Engineer: The target is single-stranded DNA-binding protein from a candidate division WOR-3 bacterium.

Target sequence: MAELRFPNINLIILSGRLVEDGVVRYTPQGTAVCTVRFASDRNFKNAQGQWVKEPLFINLVLFREIAERSAGRLKKGTPLIVEGTLRSRTYESREGQRRTVYEIVVRRLHLLEKAEEETIYVPEEEEIVEEPALPGDVPGEEPNEEEEDLPF

Starting binder: GKKLSFQEFNAINHALNQGLLGIMEEAEEKGYTDEEAIEAMIDFLEGFKEYVKNLEPKDKNAATFKMVLESNIDELLEELKEQLEEIRSQ

Modelled complex:
């Protein structure tokens, strides 16, 4: 009797912008990989009917052709829509601690044009003076270790 | 009709995700079978697809988001229908 994972769906769409330039690296097997930090603002109506802004930071991971095709266009500040799947990976920090990070494996990437003069719906200001006690765990806290923890 | 901005389509995307999550929570709470929960998700997605289809985008970026939403809903429906067929063939 098979054990169903039910329902088994994992498909994520987020909009936002890159907060750093994307850099392509290659695995020992020659697979192109690009990991880049992405900032998304979630806008929603609260119980009072007011728009609220909630920021999200997460790494995008691009593989193979999408990594190579996109590399020159993935600049800090680039607005985009990402379609992908959520995954986790575990690695050991320099201090020997096990860490889990969550990433989006990109299936499709849509680079957007900046709107010039648009009537932009601006959510009611929510004071966002939170330092990076973000999900706070700095999932990309492994600076300088771009090829060491390739998730494939 | 009012034309929707990119940001409004972004909010609609979050509402889609909240709706799917709510069905998962209800399925667990009420003890849905796998088939019942998949059917509930398909029903929700088909209704959401009709809702999105009727929305007019304000500009090119909003139109891109609408297109991405519609494609995503179609993919989710395809996956869920395959899962439903798999369950029914056991």

Analyst: Every structure and binding outcome discussed here is a computational prediction, not a measurement.

Engineer: What happens with Q to I at position 7 and V to A at position 68 of the binder?

Analyst: The predicted effect is strongly negative, so the starting design stays. No reliable pose emerges. Binder Q7 only grazed target N43, but V68, on helix 3, sat against target I13, I81, E83 and H110. Alanine may be too small for that site, though either edit could be responsible.

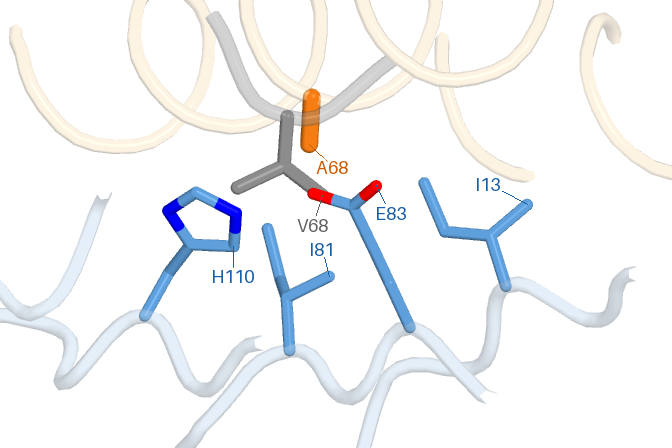
V to A at binder position 68 beside target I13, I81, E83 and H110, with the old side chain gray, the new one orange and target residues blue. These views use one predicted model apiece and draw its polar contacts as dashes; the description keeps to bonds found in a majority of the models.

Engineer: How about N to V at position 72 and L to M at position 76, both on binder helix 3?

Analyst: The predicted effect is positive, making this the best design so far. V72 keeps asparagine's contacts with target L11 and I13 and adds E83, while M76 meets target I9 and L11 as leucine did. Valine may suit these greasy neighbors better than an amide does, but the edits share the credit.

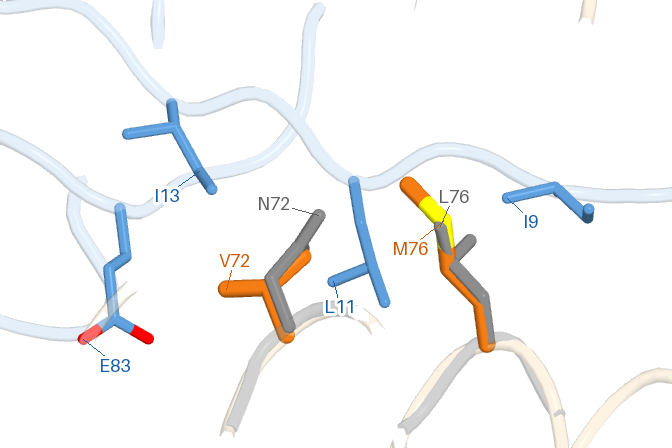
N to V at position 72 and L to M at position 76 near target I9, L11, I13 and E83, with the old binder overlaid on the new pose.

Engineer: And F to L at position 65 with S to R at position 71, on the same helix?

Analyst: The predicted effect is neutral, and neither edit is kept. Binder F65 touched target I13 and I81, whereas leucine reaches only I81. Serine barely reached target R108. Arginine forms a salt bridge with target E83 but lies against the like-charged R108, so gains and costs may cancel.

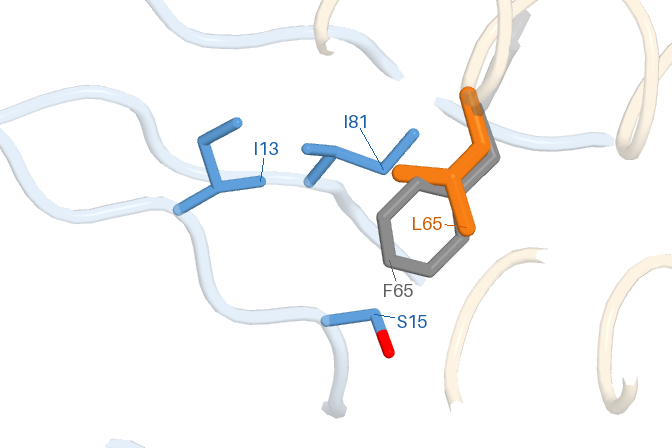
F to L at position 65, with target I13, S15 and I81.

Engineer: What of I to K at position 38 and F to M at position 65?

Analyst: This candidate has a negative predicted effect and is dropped. Binder M65 retains the contacts with target I13 and I81. On helix 2, however, I38 rested on target F6 and P7, and lysine only skims R5 and P7. The pose moves, and binder D34 and A37 also lose contact there. A charge probably suits this nonpolar loop poorly.

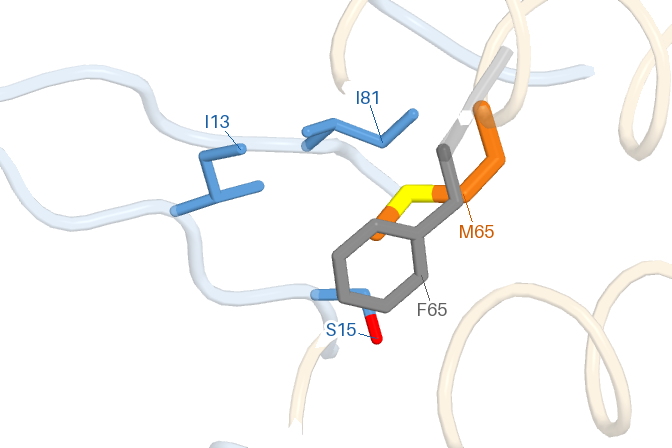
F to M at position 65, with target I13, S15 and I81.

Engineer: Suppose the binder takes N to K at position 10 and I to V at position 38.

Analyst: Here the predicted effect is positive, and both edits carry forward. On helix 1, K10 keeps asparagine's hydrogen bond to the backbone of target D41 but loses the one to S15. V38 still meets target F6 and P7. The pose shifts, and the contacts don't explain the gain.

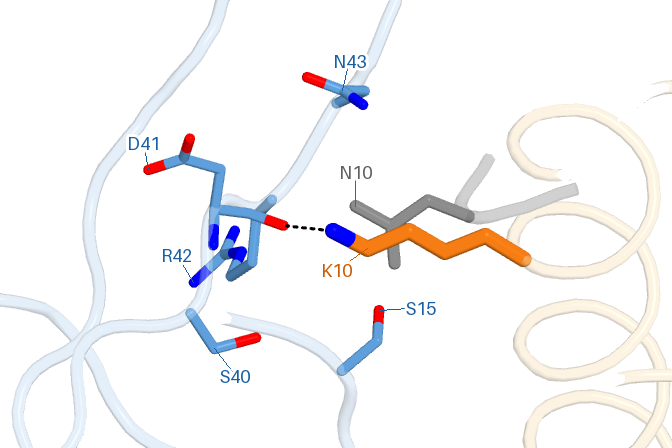
N to K at position 10, with target S15, D41, R42 and N43.

Engineer: What do Q to N at position 7 and V to F at position 68 do?

Analyst: Their predicted effect is strongly negative, so both are discarded. Binder N7, like glutamine, hardly touches target N43. F68 keeps target I81, E83 and H110 but trades I13 for R108. As the binder shifts, its F6, N13 and T64 lose target I81, I13 and L112, respectively. The ring may be too bulky for valine's place.

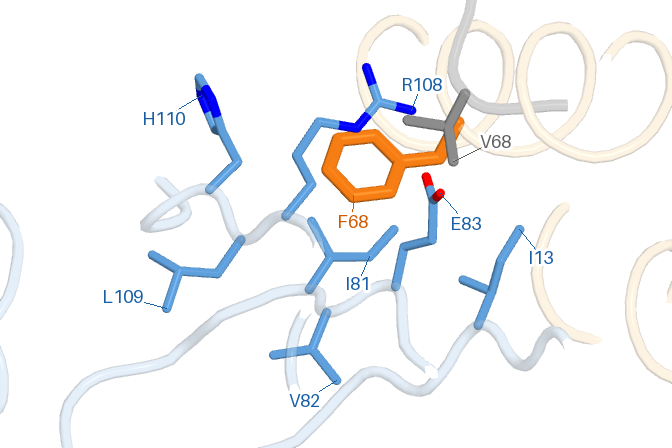
V to F at position 68, with target I13, I81, E83, R108 and H110.

Engineer: How does the binder fare with V to I at position 38 and E to L at position 79?

Analyst: The predicted effect is negative, leaving the best design so far unchanged. I38 contacts target F6 and P7 just as valine did. On helix 3, E79 lay loosely near target N8, L11 and R107, while leucine brushes only L11. Losing an acid near that arginine may matter, or valine may fit better at 38.

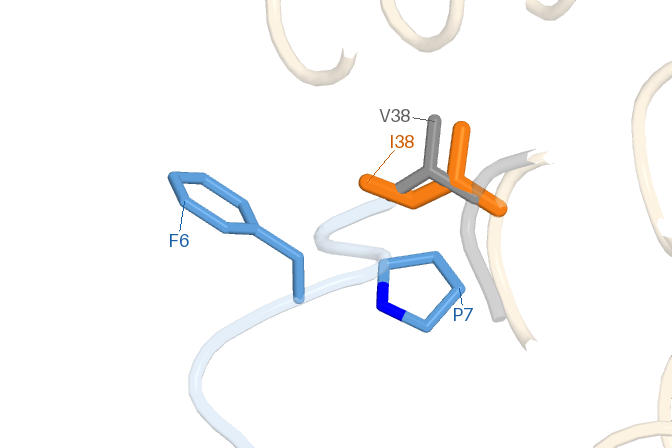
V to I at position 38, with target F6 and P7.

Engineer: What about K to I at position 10 with Q to I at position 83?

Analyst: A strongly negative predicted effect rules this candidate out. It yields no trustworthy pose. Binder K10 bonded to the backbone of target D41, and binder Q83, on helix 3, to that of N8 while touching target F6 and N8. Isoleucine's side chain cannot hydrogen bond, a plausible cost at either site.

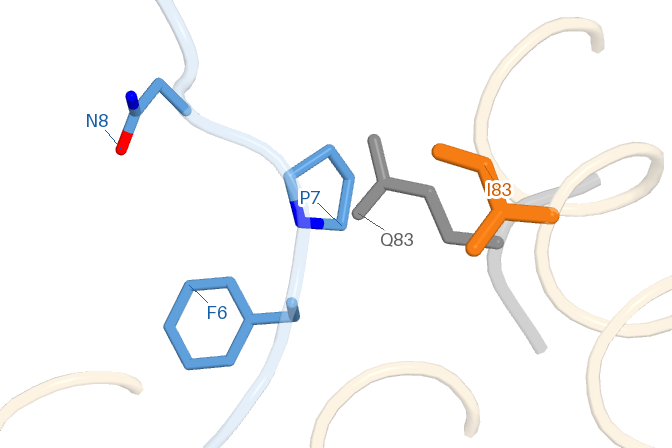
Q to I at position 83, with target F6, P7 and N8.

Engineer: And K to E at position 10 with V to H at position 72?

Analyst: The pair has a positive predicted effect and becomes the best design so far. Binder E10 exchanges the bond to target D41's backbone for hydrogen bonds to S15 and N43. H72 keeps target L11 and I13 and trades E83 for I12. In the shifted pose, binder Q7 and E8 reach target W51, although several contacts with target I13 loosen. Better engagement of helix 1 may explain the gain, but neither edit is isolated.

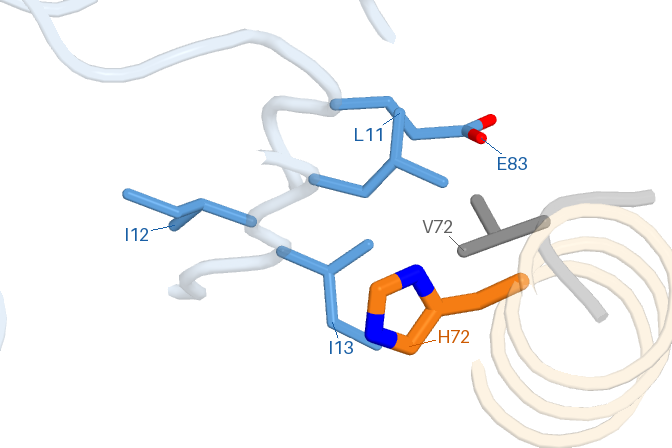
V to H at position 72, with target L11, I12, I13 and E83.

Engineer: What follows from Y to F at position 32 and K to H at position 60?

Analyst: The predicted effect is negligible, and neither is adopted. Either ring at binder loop position 32 just grazes target L4. H60 still touches target E113 but lacks lysine's salt bridge, and the pose moves. That charge pair seems dispensable.

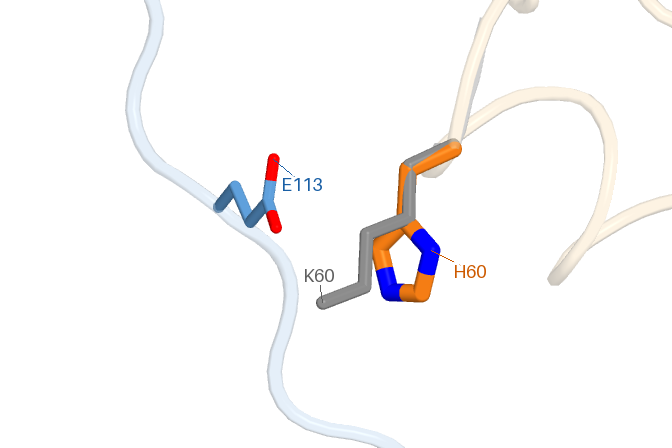
K to H at position 60 beside target E113, with the old binder overlaid on the new pose.

Engineer: How about N to I at position 13 and V to I at position 68?

Analyst: The predicted effect is strongly negative, and we keep neither. Both retain their partners: target I13 for binder position 13, and target I13, I81, E83 and H110 for 68. Elsewhere, binder N61 loses target L112 and E113, and binder D34 loses its bond to target F6's backbone. The local contacts don't explain so large a drop.

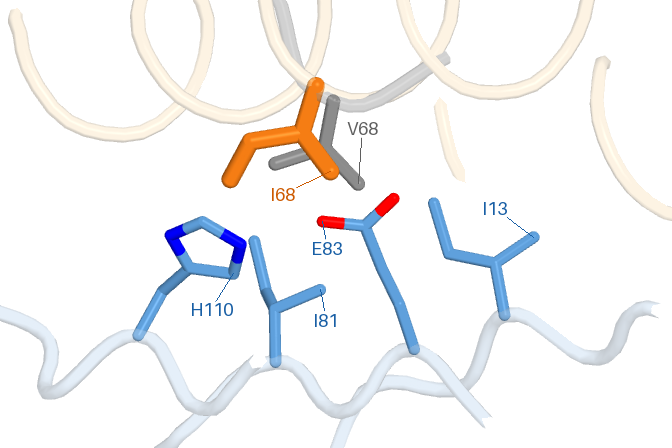
V to I at position 68, with target I13, I81, E83 and H110.

Engineer: Take V to A at position 38 with L to V at position 69.

Analyst: Again the predicted effect is strongly negative, so the candidate is set aside. Binder V38 lay against target F6 and P7, but alanine scarcely reaches P7 and likely leaves a gap. Position 69 hardly meets target I13 before or after, although shortening it could disturb the binder's own packing.

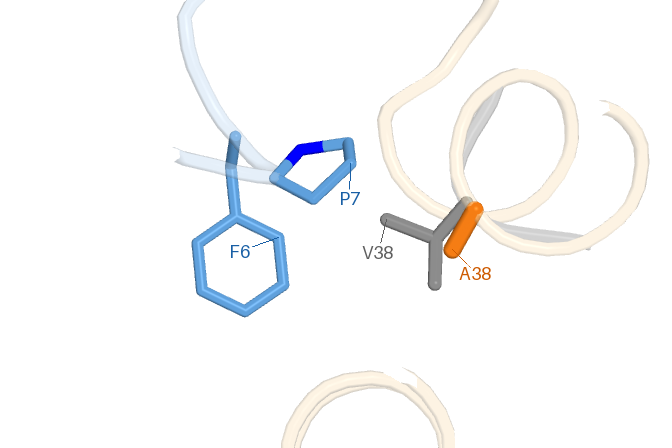
V to A at position 38, with target F6 and P7.

Engineer: What about D to G at position 34 and A to Y at position 37, on binder helix 2?

Analyst: These give a strongly negative predicted effect and are not retained. Binder D34 touched target L4, R5 and F6 and hydrogen bonded to the backbone of the latter two. Glycine merely brushes R5. Y37 presses on target F6 and P7 more than alanine did, but binder M24 and V38 lose contacts there. Lost bonds and crowding may both contribute.

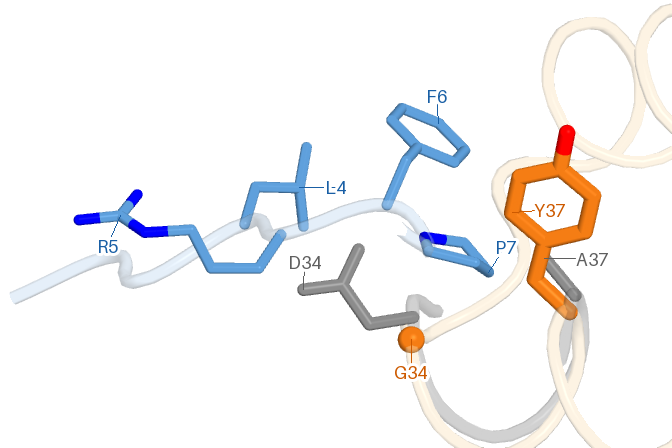
D to G at position 34 and A to Y at position 37, with target L4, R5, F6 and P7.

Engineer: And Q to E at position 7 with M to E at position 24, on binder helix 1?

Analyst: The predicted effect is neutral, so the best design so far stands. Binder Q7 contacted target N43 and W51, whereas glutamate only skims N43. E24 gives up methionine's contact with target P7. Neither side chain's contacts appear essential.

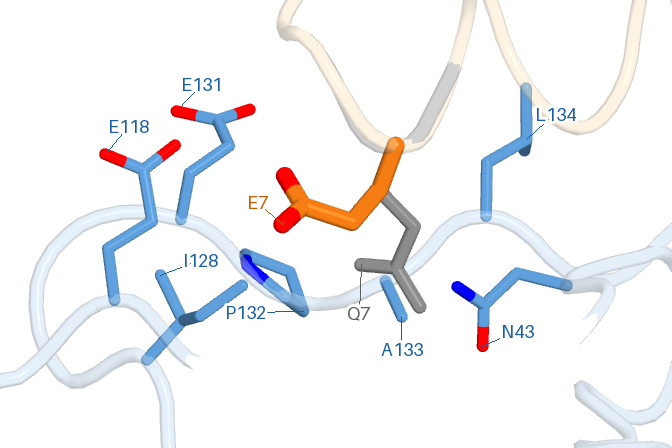
Q to E at position 7, with target residues including N43 and the old binder overlaid on the new pose.

Engineer: What happens with T to W at position 33 and M to E at position 76?

Analyst: For this pair the predicted effect is strongly negative, and both are left behind. Binder loop residue T33 barely met target L4. Tryptophan reaches target F6 and P7, but neighboring D34 loses both bonds to the target backbone. E76 moves from target I9 to L11, placing a charge on a greasy surface. Either disruption could be costly.

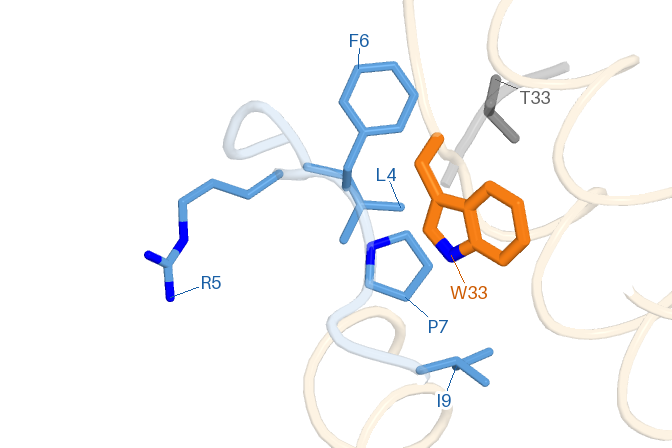
T to W at position 33 near target L4, R5, F6, P7 and I9, with the old binder overlaid on the new pose.

Engineer: How do F to G at position 65 and Q to H at position 83 turn out?

Analyst: The predicted effect is strongly negative, so neither carries forward. No dependable pose is found. Glycine removes the binder side chain that covered target I81 and may weaken helix 3. Histidine may not reproduce binder Q83's bond to target N8's backbone.

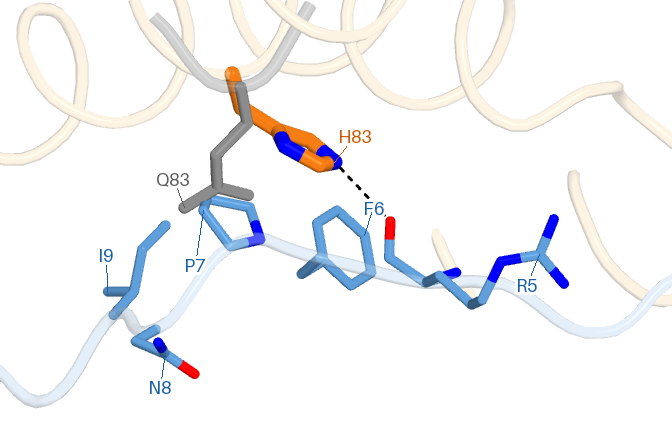
Q to H at position 83, with target residues R5 through I9.

Engineer: And L to R at position 80 with E to P at position 86?

Analyst: Their predicted effect is strongly negative, and the candidate is dropped. Binder L80 nestled against target P7 and I9, which arginine barely reaches. P86 loses glutamate's contact with target F6, and the pose shifts. Arginine probably suits that nonpolar patch poorly, and proline may distort helix 3.

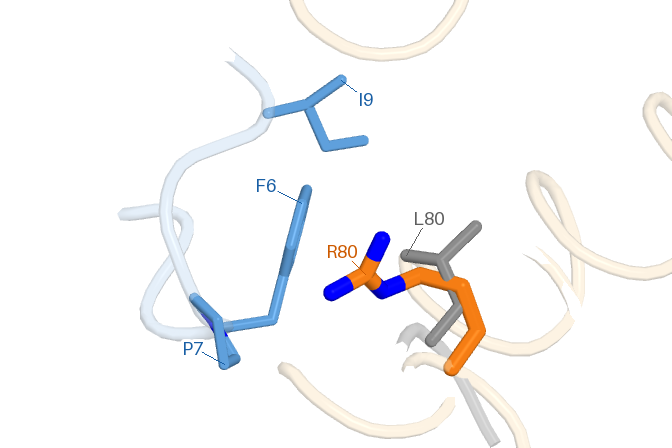
L to R at position 80, with target F6, P7 and I9.

Engineer: Which design is best overall?

Analyst: The one with N to E at position 10, I to V at position 38, N to H at position 72 and L to M at position 76. It is predicted to be far better than the start, with a confidently modelled interface.

Final binder: GKKLSFQEFEAINHALNQGLLGIMEEAEEKGYTDEEAVEAMIDFLEGFKEYVKNLEPKDKNAATFKMVLESHIDEMLEELKEQLEEIRSQ

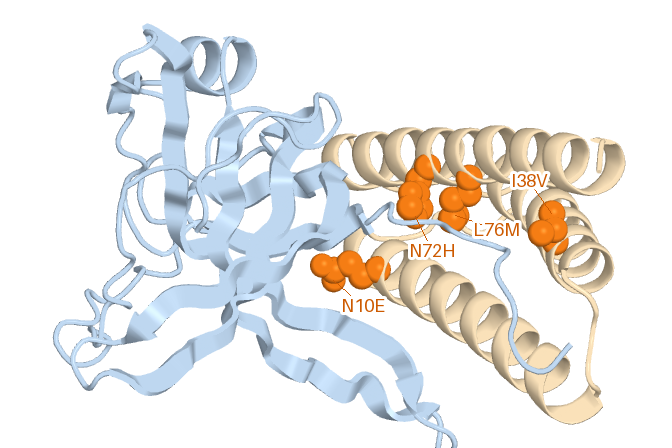
The final complex, with the target pale blue, the binder pale orange and side chains that differ from the start as orange spheres.

Engineer: What does this target want from a binder?

Analyst: With the caution that all edits came in pairs, the predictions favor close nonpolar packing supported by hydrogen bonds. On the target's strands, they favor binder V68 against I13, I81, E83 and H110, a sizable hydrophobic residue at binder 65 against I81, and histidine at binder 72 against L11, I12 and I13. Along the target's N-terminal loop, they favor binder V38 against F6 and P7, M76 and L80 against I9, and D34 and Q83 bonding to the backbone. Binder position 10 does best with a hydrogen-bonding side chain, notably glutamate facing target S15 and N43.

The predictions argue against resizing binder V68, shrinking 38 to alanine, putting charges at 38, 76 or 80, adding bulky rings at 33 or 37, and placing glycine or proline in the contacting helices.